Engineer: A histidine sits among exposed hydrophobic side chains on our target, a bacterial PTS EIIA type-2 domain-containing protein.

The target sequence is: MRLREFFSEEAINLDLHSSTKDDVLKELVGLLKLDDKAEQTLVKMLKRRETLGSTGIGQNIAIPHCRALAVNRLRVAFGRKPQGLDFNAIDGKPVHYFFLIVAPPLEVSNQYLPVLGKIAQFAKEADVPEKLAKLGSSQEFLKLLEDKNI

The starting design, a 94-residue minibinder, is: MKEEVESLIKKAEEILKLINNSPKPSKKIDKLFKQYQKEIKKLKKKFRAFLEEEEEEEEDEDEEYYKNIFVLAFIAFTLNSEVKENYQIFKASQ

Predicted starting complex, target first:
Amino acid sequence: MRLREFFSEEAINLDLHSSTKDDVLKELVGLLKLDDKAEQTLVKMLKRRETLGSTGIGQNIAIPHCRALAVNRLRVAFGRKPQGLDFNAIDGKPVHYFFLIVAPPLEVSNQYLPVLGKIAQFAKEADVPEKLAKLGSSQEFLKLLEDKNI
Amino acid sequence: MKEEVESLIKKAEEILKLINNSPKPSKKIDKLFKQYQKEIKKLKKKFRAFLEEEEEEEEDEDEEYYKNIFVLAFIAFTLNSEVKENYQIFKASQ
Repeated sequence: MRLREFFSEEAINLDLHSSTKDDVLKELVGLLKLDDKAEQTLVKMLKRRETLGSTGIGQNIAIPHCRALAVNRLRVAFGRKPQGLDFNAIDGKPVHYFFLIVAPPLEVSNQYLPVLGKIAQFAKEADVPEKLAKLGSSQEFLKLLEDKNI
Repeated sequence: MKEEVESLIKKAEEILKLINNSPKPSKKIDKLFKQYQKEIKKLKKKFRAFLEEEEEEEEDEDEEYYKNIFVLAFIAFTLNSEVKENYQIFKASQ
């Protein structure tokens, strides 16, 4: 399954406005359009996950992720913060590009790690950081994913 | 670096398997977890240097090599978070 197929237009926000690590996680989860209870659970799980080691993997990228009963299938979202945000990334740099991934706790055909790997592979394509910075719409993000064919 | 990352992925999987199959207190699990955490800390330090090397030398050279190491390291760090979470639950249940 191609990475493009996991993303929907409504789960993309090119102008995140949160100023703190905790708030950006909440803003990202909001893109999944879950009920309030599921949203609160996911935010709590993601915040706890970050305490175990930041998901800011360097070079302006974070991939916040967790497993939660609040979802019945793998869900993803993308967010861009043009000004960057201190996310305690491994290289000490601000994070501009956030890829959220949430999966059920039961291993469902092992999709979780493969999709995380696909996101990391996409984020490391030589021309992707520049193209992400220049995105003008969610449709352009989806087309970029399709063109990379990962 | 690739062999180090792959070794740590295997160790993470071993610890997770042991915790899931043996919920009883175990000095073996505690020892493996402590050693694994030391090695992950060393890997994180090497990975930071790896990222700096890529920025300084990686203008057109070996893009596939750096991408592959990056992806593998990310998988290893993801598994590290699962190991820490499961270990905390394991210890709290004792």

How do they meet?

Analyst: All structures and binding effects here are computed predictions, not laboratory measurements. The binder's third helix lays F74 against that histidine, target H65, with binder F70, V71, T78 and L79 covering the nearby surface. Its second helix reaches target Q59 and I90.

Engineer: What does F70→W + S81→Y do in the binder's third helix?

Analyst: Predicted binding is about unchanged, so the starting design stays. W70 keeps the contacts with target I57 and K124. Y81 lies against target R49 and L52 but gives up serine's hydrogen bond to R49, and binder E54 and K84 also lose hydrogen bonds. The larger rings seem tolerated without net benefit.

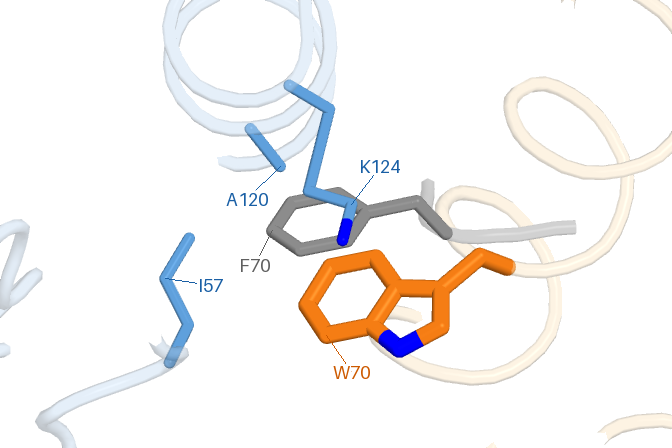
F70→W beside target I57, A120 and K124, with the old side chain gray, the new one orange and target residues blue. Here and below, any dashes link polar atoms that lie close in one sampled model; some don't hold up in repeat predictions, and the text doesn't count them.

Engineer: And F47→V + E63→D + E82→I?

Analyst: That is predicted to diminish binding sharply. Originally F47 rests on target I90, E63 grazes target A126, and E82 forms a salt bridge with target R67. The variant has no reliable placement. Losing the charge pair may matter, but this round doesn't isolate it.

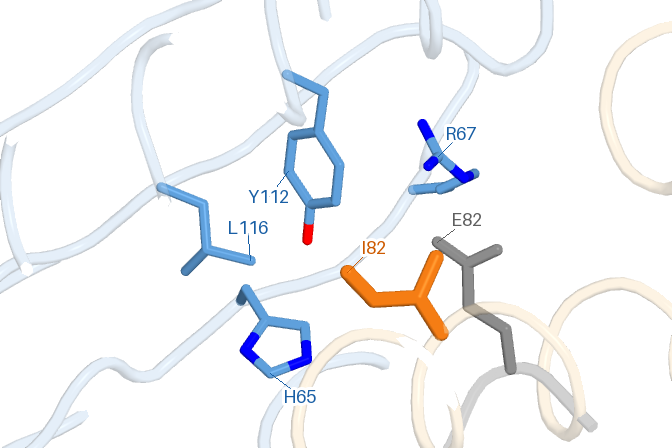
E82→I near target H65, R67, Y112 and L116.

Engineer: How about K44→F + E63→W + T78→I?

Analyst: A large predicted loss, with no dependable pose. K44 and E63 only skim the target, while T78 sits against target L116. Isoleucine there adds bulk and removes a hydroxyl, though either new aromatic could also be responsible.

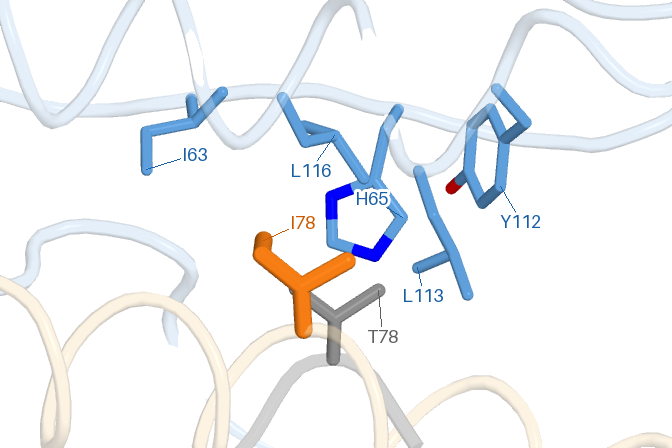
T78→I among target I63, H65, Y112, L113 and L116.

Engineer: What comes of F70→I + E85→K?

Analyst: It is expected to be a much weaker binder. F70 covers target I57 and K124, and E85 brushes target M45; their replacements can't be placed with confidence. Since tryptophan is tolerated at 70, that spot may need a broad ring, but the charge reversal is also a suspect.

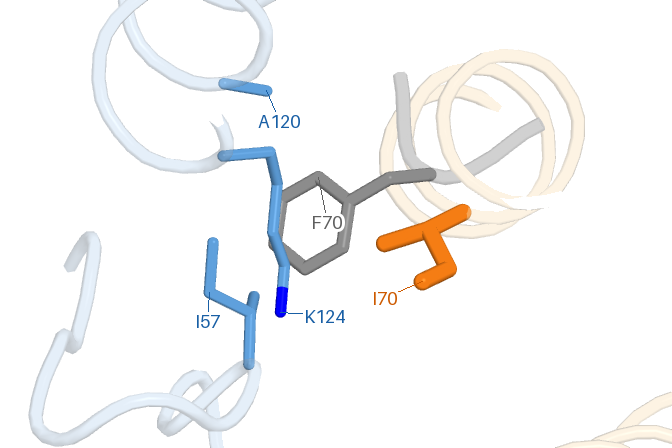
F70→I beside target I57, A120 and K124.

Engineer: And E54→Y + L79→F?

Analyst: The pair is predicted to diminish binding greatly, leaving the pose uncertain. Tyrosine lacks the charge that pairs second-helix E54 with target K124, and phenylalanine may fit poorly where L79 meets target L113.

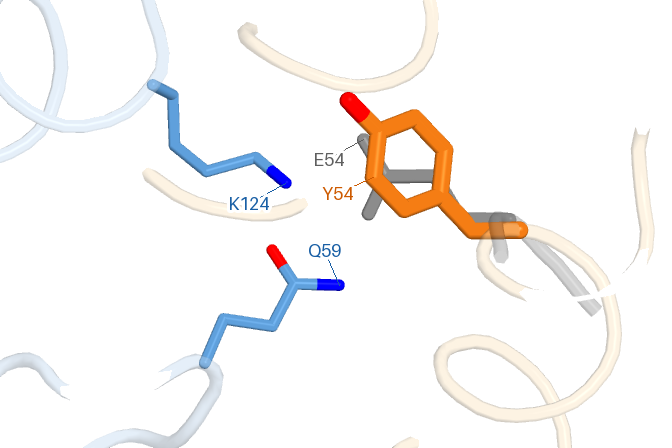
E54→Y near target Q59 and K124, with the variant laid onto the earlier pose.

Engineer: What about L51→I + Q88→V?

Analyst: The predicted loss is large, and no clear arrangement emerges. L51 leans on target Q59, while Q88 hardly reaches target L52. Both replacements branch close to the backbone, which helices tend to dislike, but the contacts explain little.

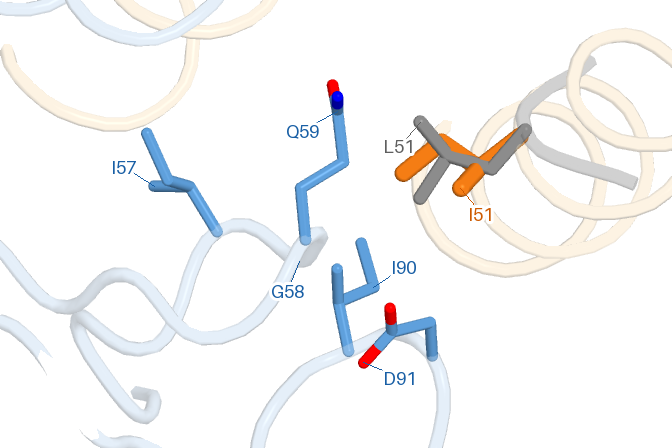
L51→I near target I57, Q59, I90 and D91.

Engineer: How does K44→Y + F77→Y fare?

Analyst: It is expected to be a far weaker binder, without a trustworthy pose. Both original residues lightly touch target I90, and F77 also grazes target R49. Such faint contacts don't account for the drop.

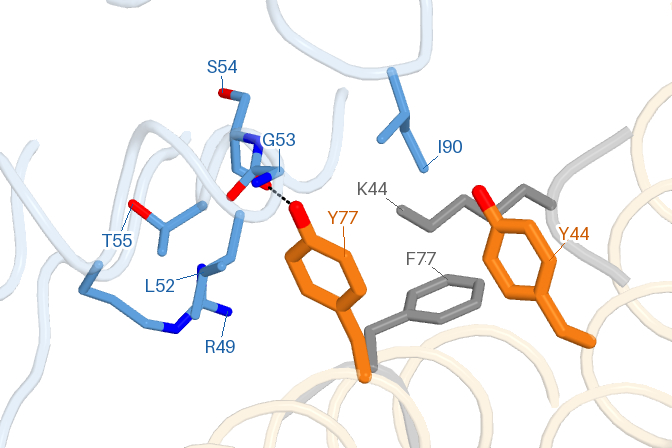
F77→Y and K44→Y with target R49, L52, G53 and I90.

Engineer: And L51→A + I75→M + Q88→T?

Analyst: A steep predicted loss, with the placement unresolved. Alanine shortens the side chain that meets target Q59, methionine lengthens one skimming target L113 and G117, and threonine adds branching near target L52. Their effects can't be separated.

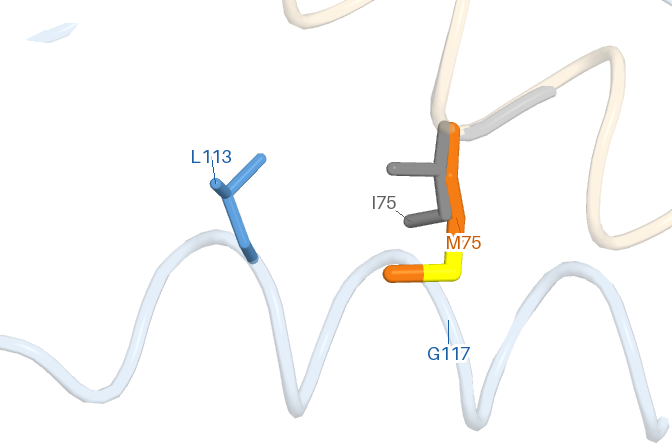
I75→M beside target L113 and G117.

Engineer: What does F77→L + K84→N give?

Analyst: It is predicted to diminish binding, so the starting design remains the best design so far. Neither new residue holds a steady contact. F77's light touch on target R49 and I90 goes, as does K84's hydrogen bond to the backbone of target L52. The shorter side chains may simply fall short.

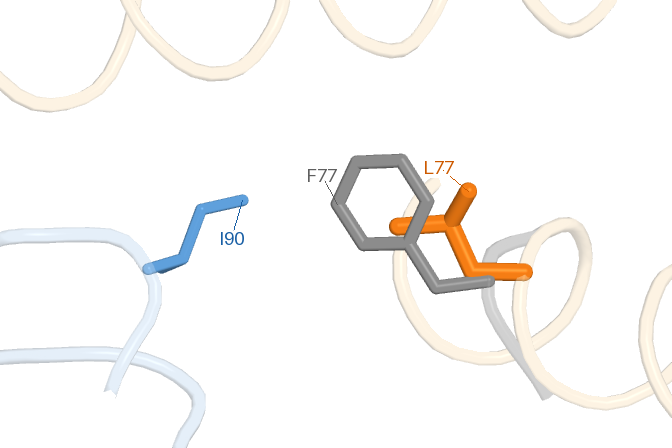
F77→L near target I90.

Engineer: How about L32→Q + I89→D?

Analyst: That is predicted to boost binding greatly, and both mutations carry forward. Neither old residue steadily engages the target. Now Q32, in the second helix, meets target E107, and D89, in the third, forms a salt bridge with target R48. The pose shifts: binder E39 reaches target L113 and binder D62 pairs with target K118, while binder F47 and E54 lose contacts. Polar side chains plausibly suit these charged edges better.

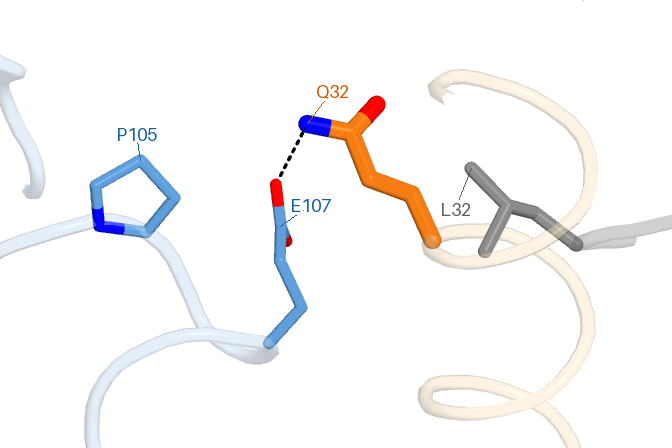
L32→Q near target P105 and E107, with the old binder laid onto the new pose.

Engineer: From there, what does E13→Y + Q32→L + D89→I do?

Analyst: It brings a large predicted loss. Y13, in the first helix, gains contact with target L113, but the links to target E107 and R48 vanish and several starting contacts return. Undoing both earlier mutations supports their joint value, although Y13 clouds the comparison.

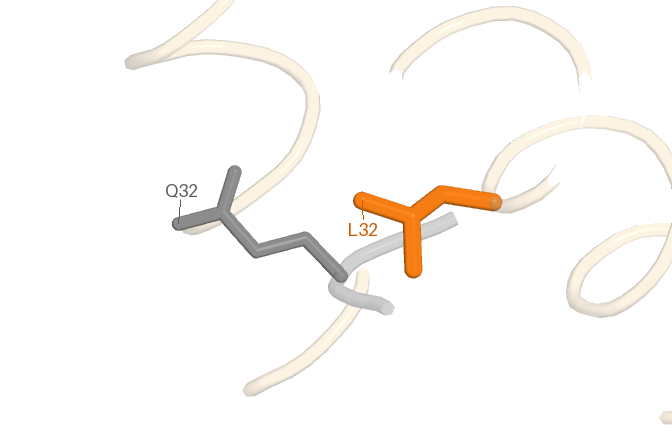
Q32→L, with the old binder laid onto the new pose and no target residue close enough to draw.

Engineer: And K31→P + E82→Q?

Analyst: This is expected to be a much weaker binder. P31 loses lysine's contact with target E107, and neutral Q82 only brushes target R67, where glutamate makes a salt bridge. The pose shifts too. Proline may disturb the second helix, so the missing charge can't take all the blame.

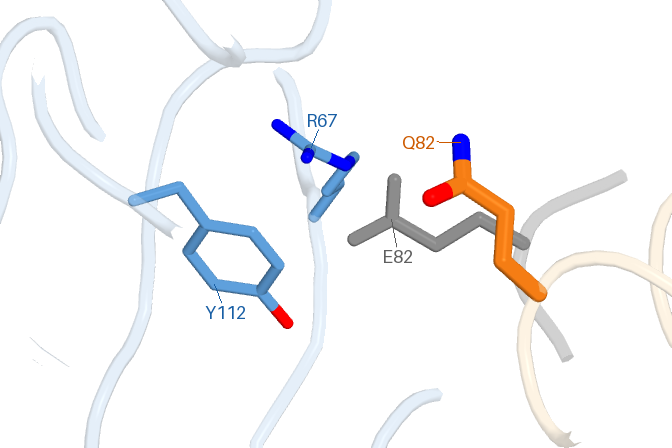
E82→Q beside target R67 and Y112.

Engineer: What about K11→E + Q35→K + E85→L?

Analyst: A predicted gain, making this the best design so far. Position 11 has no steady contact either way, and 35 stays against target L106. L85 keeps the contacts with target R48 and L52, and both its backbone and binder Q88 gain hydrogen bonds to that arginine. Leucine may better suit the nonpolar parts of those target side chains, though its share isn't isolated.

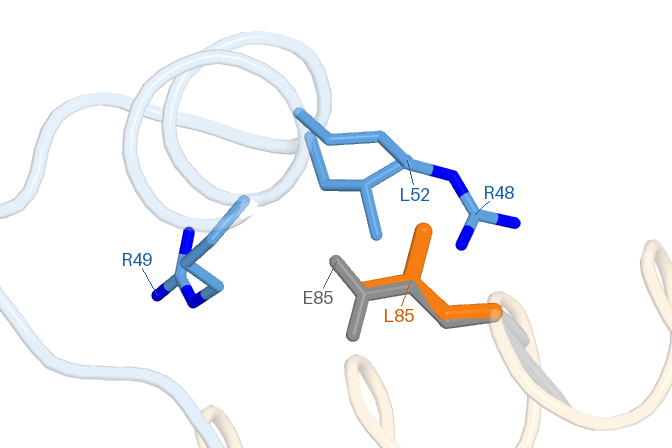
E85→L with target R48, R49 and L52.

Engineer: How does Y36→A + L85→E compare?

Analyst: It is predicted to diminish binding severely, with no convincing pose. Glutamate replaces the leucine against target R48 and L52, and alanine removes a ring that grazes target R67. Earlier designs dock with E85, so losing Y36 probably contributes.

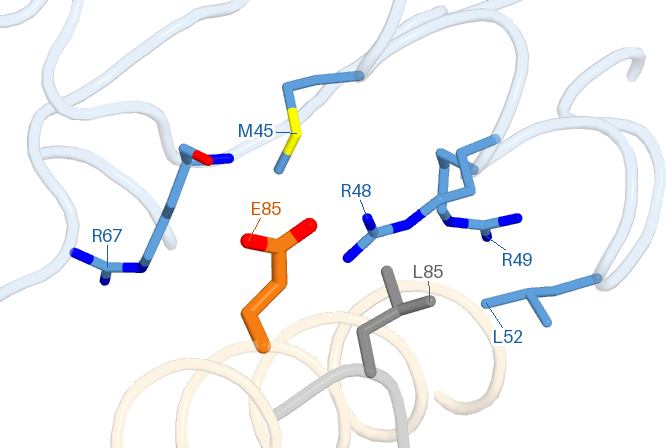
L85→E among target M45, R48, R49, L52 and R67.

Engineer: And K35→E + S81→D + E82→D?

Analyst: A large predicted loss, and the docking becomes uncertain. The original residues meet target L106, R49 and R67, respectively. Acids near arginines sound attractive, but aspartate is a poor helix former and may be too short at 82 to keep the salt bridge.

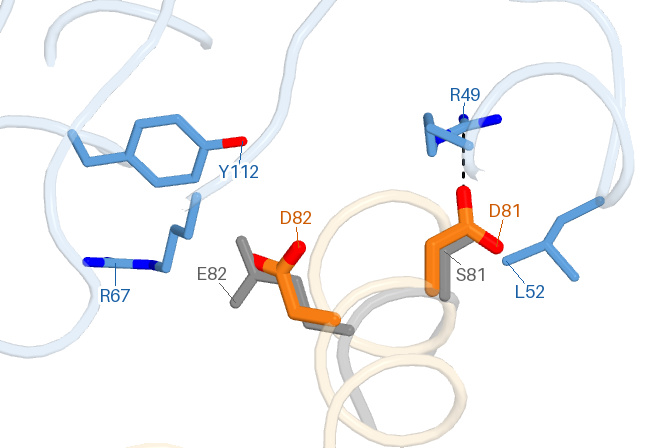
S81→D and E82→D near target R49, L52, R67 and Y112.

Engineer: What comes of F70→L + I75→V + L79→Y?

Analyst: It is expected to be a far weaker binder, with no settled placement. F70 covers target I57, A120 and K124, I75 meets target L113 and L116, and L79 also touches L113. Shrinking two side chains and enlarging the third may spoil this hydrophobic fit.

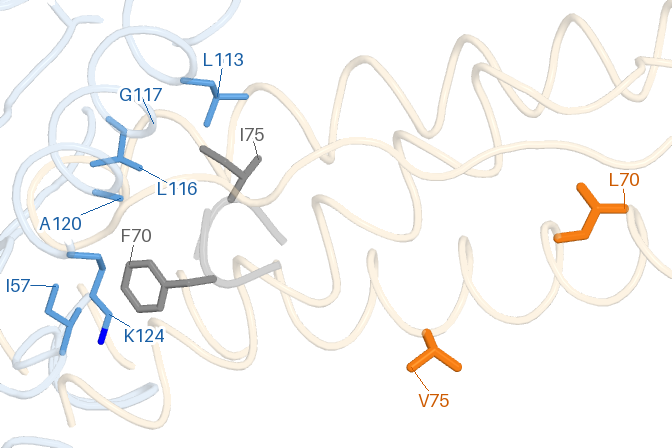
F70→L and I75→V near target I57, L113, L116, A120 and K124, with the variant laid onto the earlier pose.

Engineer: How about V71→R + S81→M?

Analyst: The predicted loss is large, and the pose unreliable. V71 nestles against target G117, A120 and Q121, where a long, charged arginine probably lacks room. S81 touches target R49, but its earlier tolerance of tyrosine makes bulk there a less likely cause.

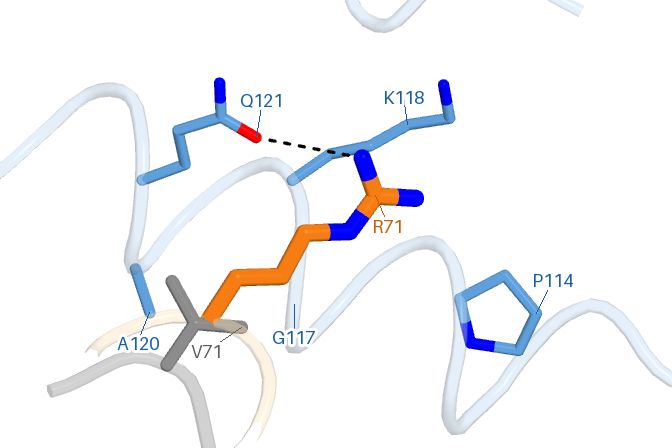
V71→R beside target G117, K118, A120 and Q121.

Engineer: And E58→G + Q88→E?

Analyst: The pair is predicted to boost binding and is kept. E88 turns glutamine's hydrogen bond with target R48 into a salt bridge, and binder K67 pairs with target E125. Loop position 58 has no steady contact before or after. Charge pairing is a plausible reason, though glycine's flexibility could help.

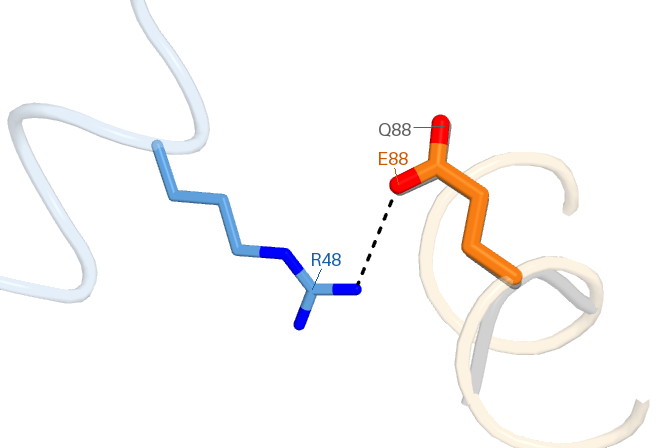
Q88→E beside target R48.

Engineer: Which design comes out best overall?

Analyst: The one carrying K11→E + L32→Q + Q35→K + E58→G + E85→L + Q88→E + I89→D. It is expected to be a much stronger binder than the start, and its interface is predicted with confidence.

Its sequence is: MKEEVESLIKEAEEILKLINNSPKPSKKIDKQFKKYQKEIKKLKKKFRAFLEEEEEEGEDEDEEYYKNIFVLAFIAFTLNSEVKLNYEDFKASQ

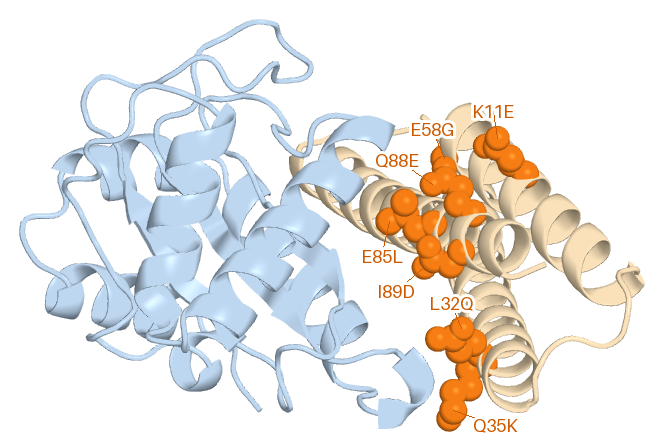
The final complex, with the target pale blue, the binder pale orange and side chains that differ from the start as orange spheres.

Engineer: So what does this target want from a binder?

Analyst: The predictions favor a helix with a hydrophobic center. That means an aromatic at 70 over target I57, a compact V71 against target G117 and A120, and aliphatic I75 and L79 on target L113. Binder F74, never mutated, lies against target H65, which also hydrogen-bonds to binder T78.

Around that center, they favor matched charges: binder E82 for target R67, binder K67 for target E125, and binder E88 and D89 for target R48. Binder L85 adds nonpolar contact with target L52, while binder K35, Y36 and E39 cover target L106.

They disfavor losing the ring at 70 or 36, putting a long charged residue at 71, enlarging 79 to an aromatic, shortening or neutralizing E82, and placing proline in the second helix. Every round combines mutations, so these preferences for single positions remain inferences.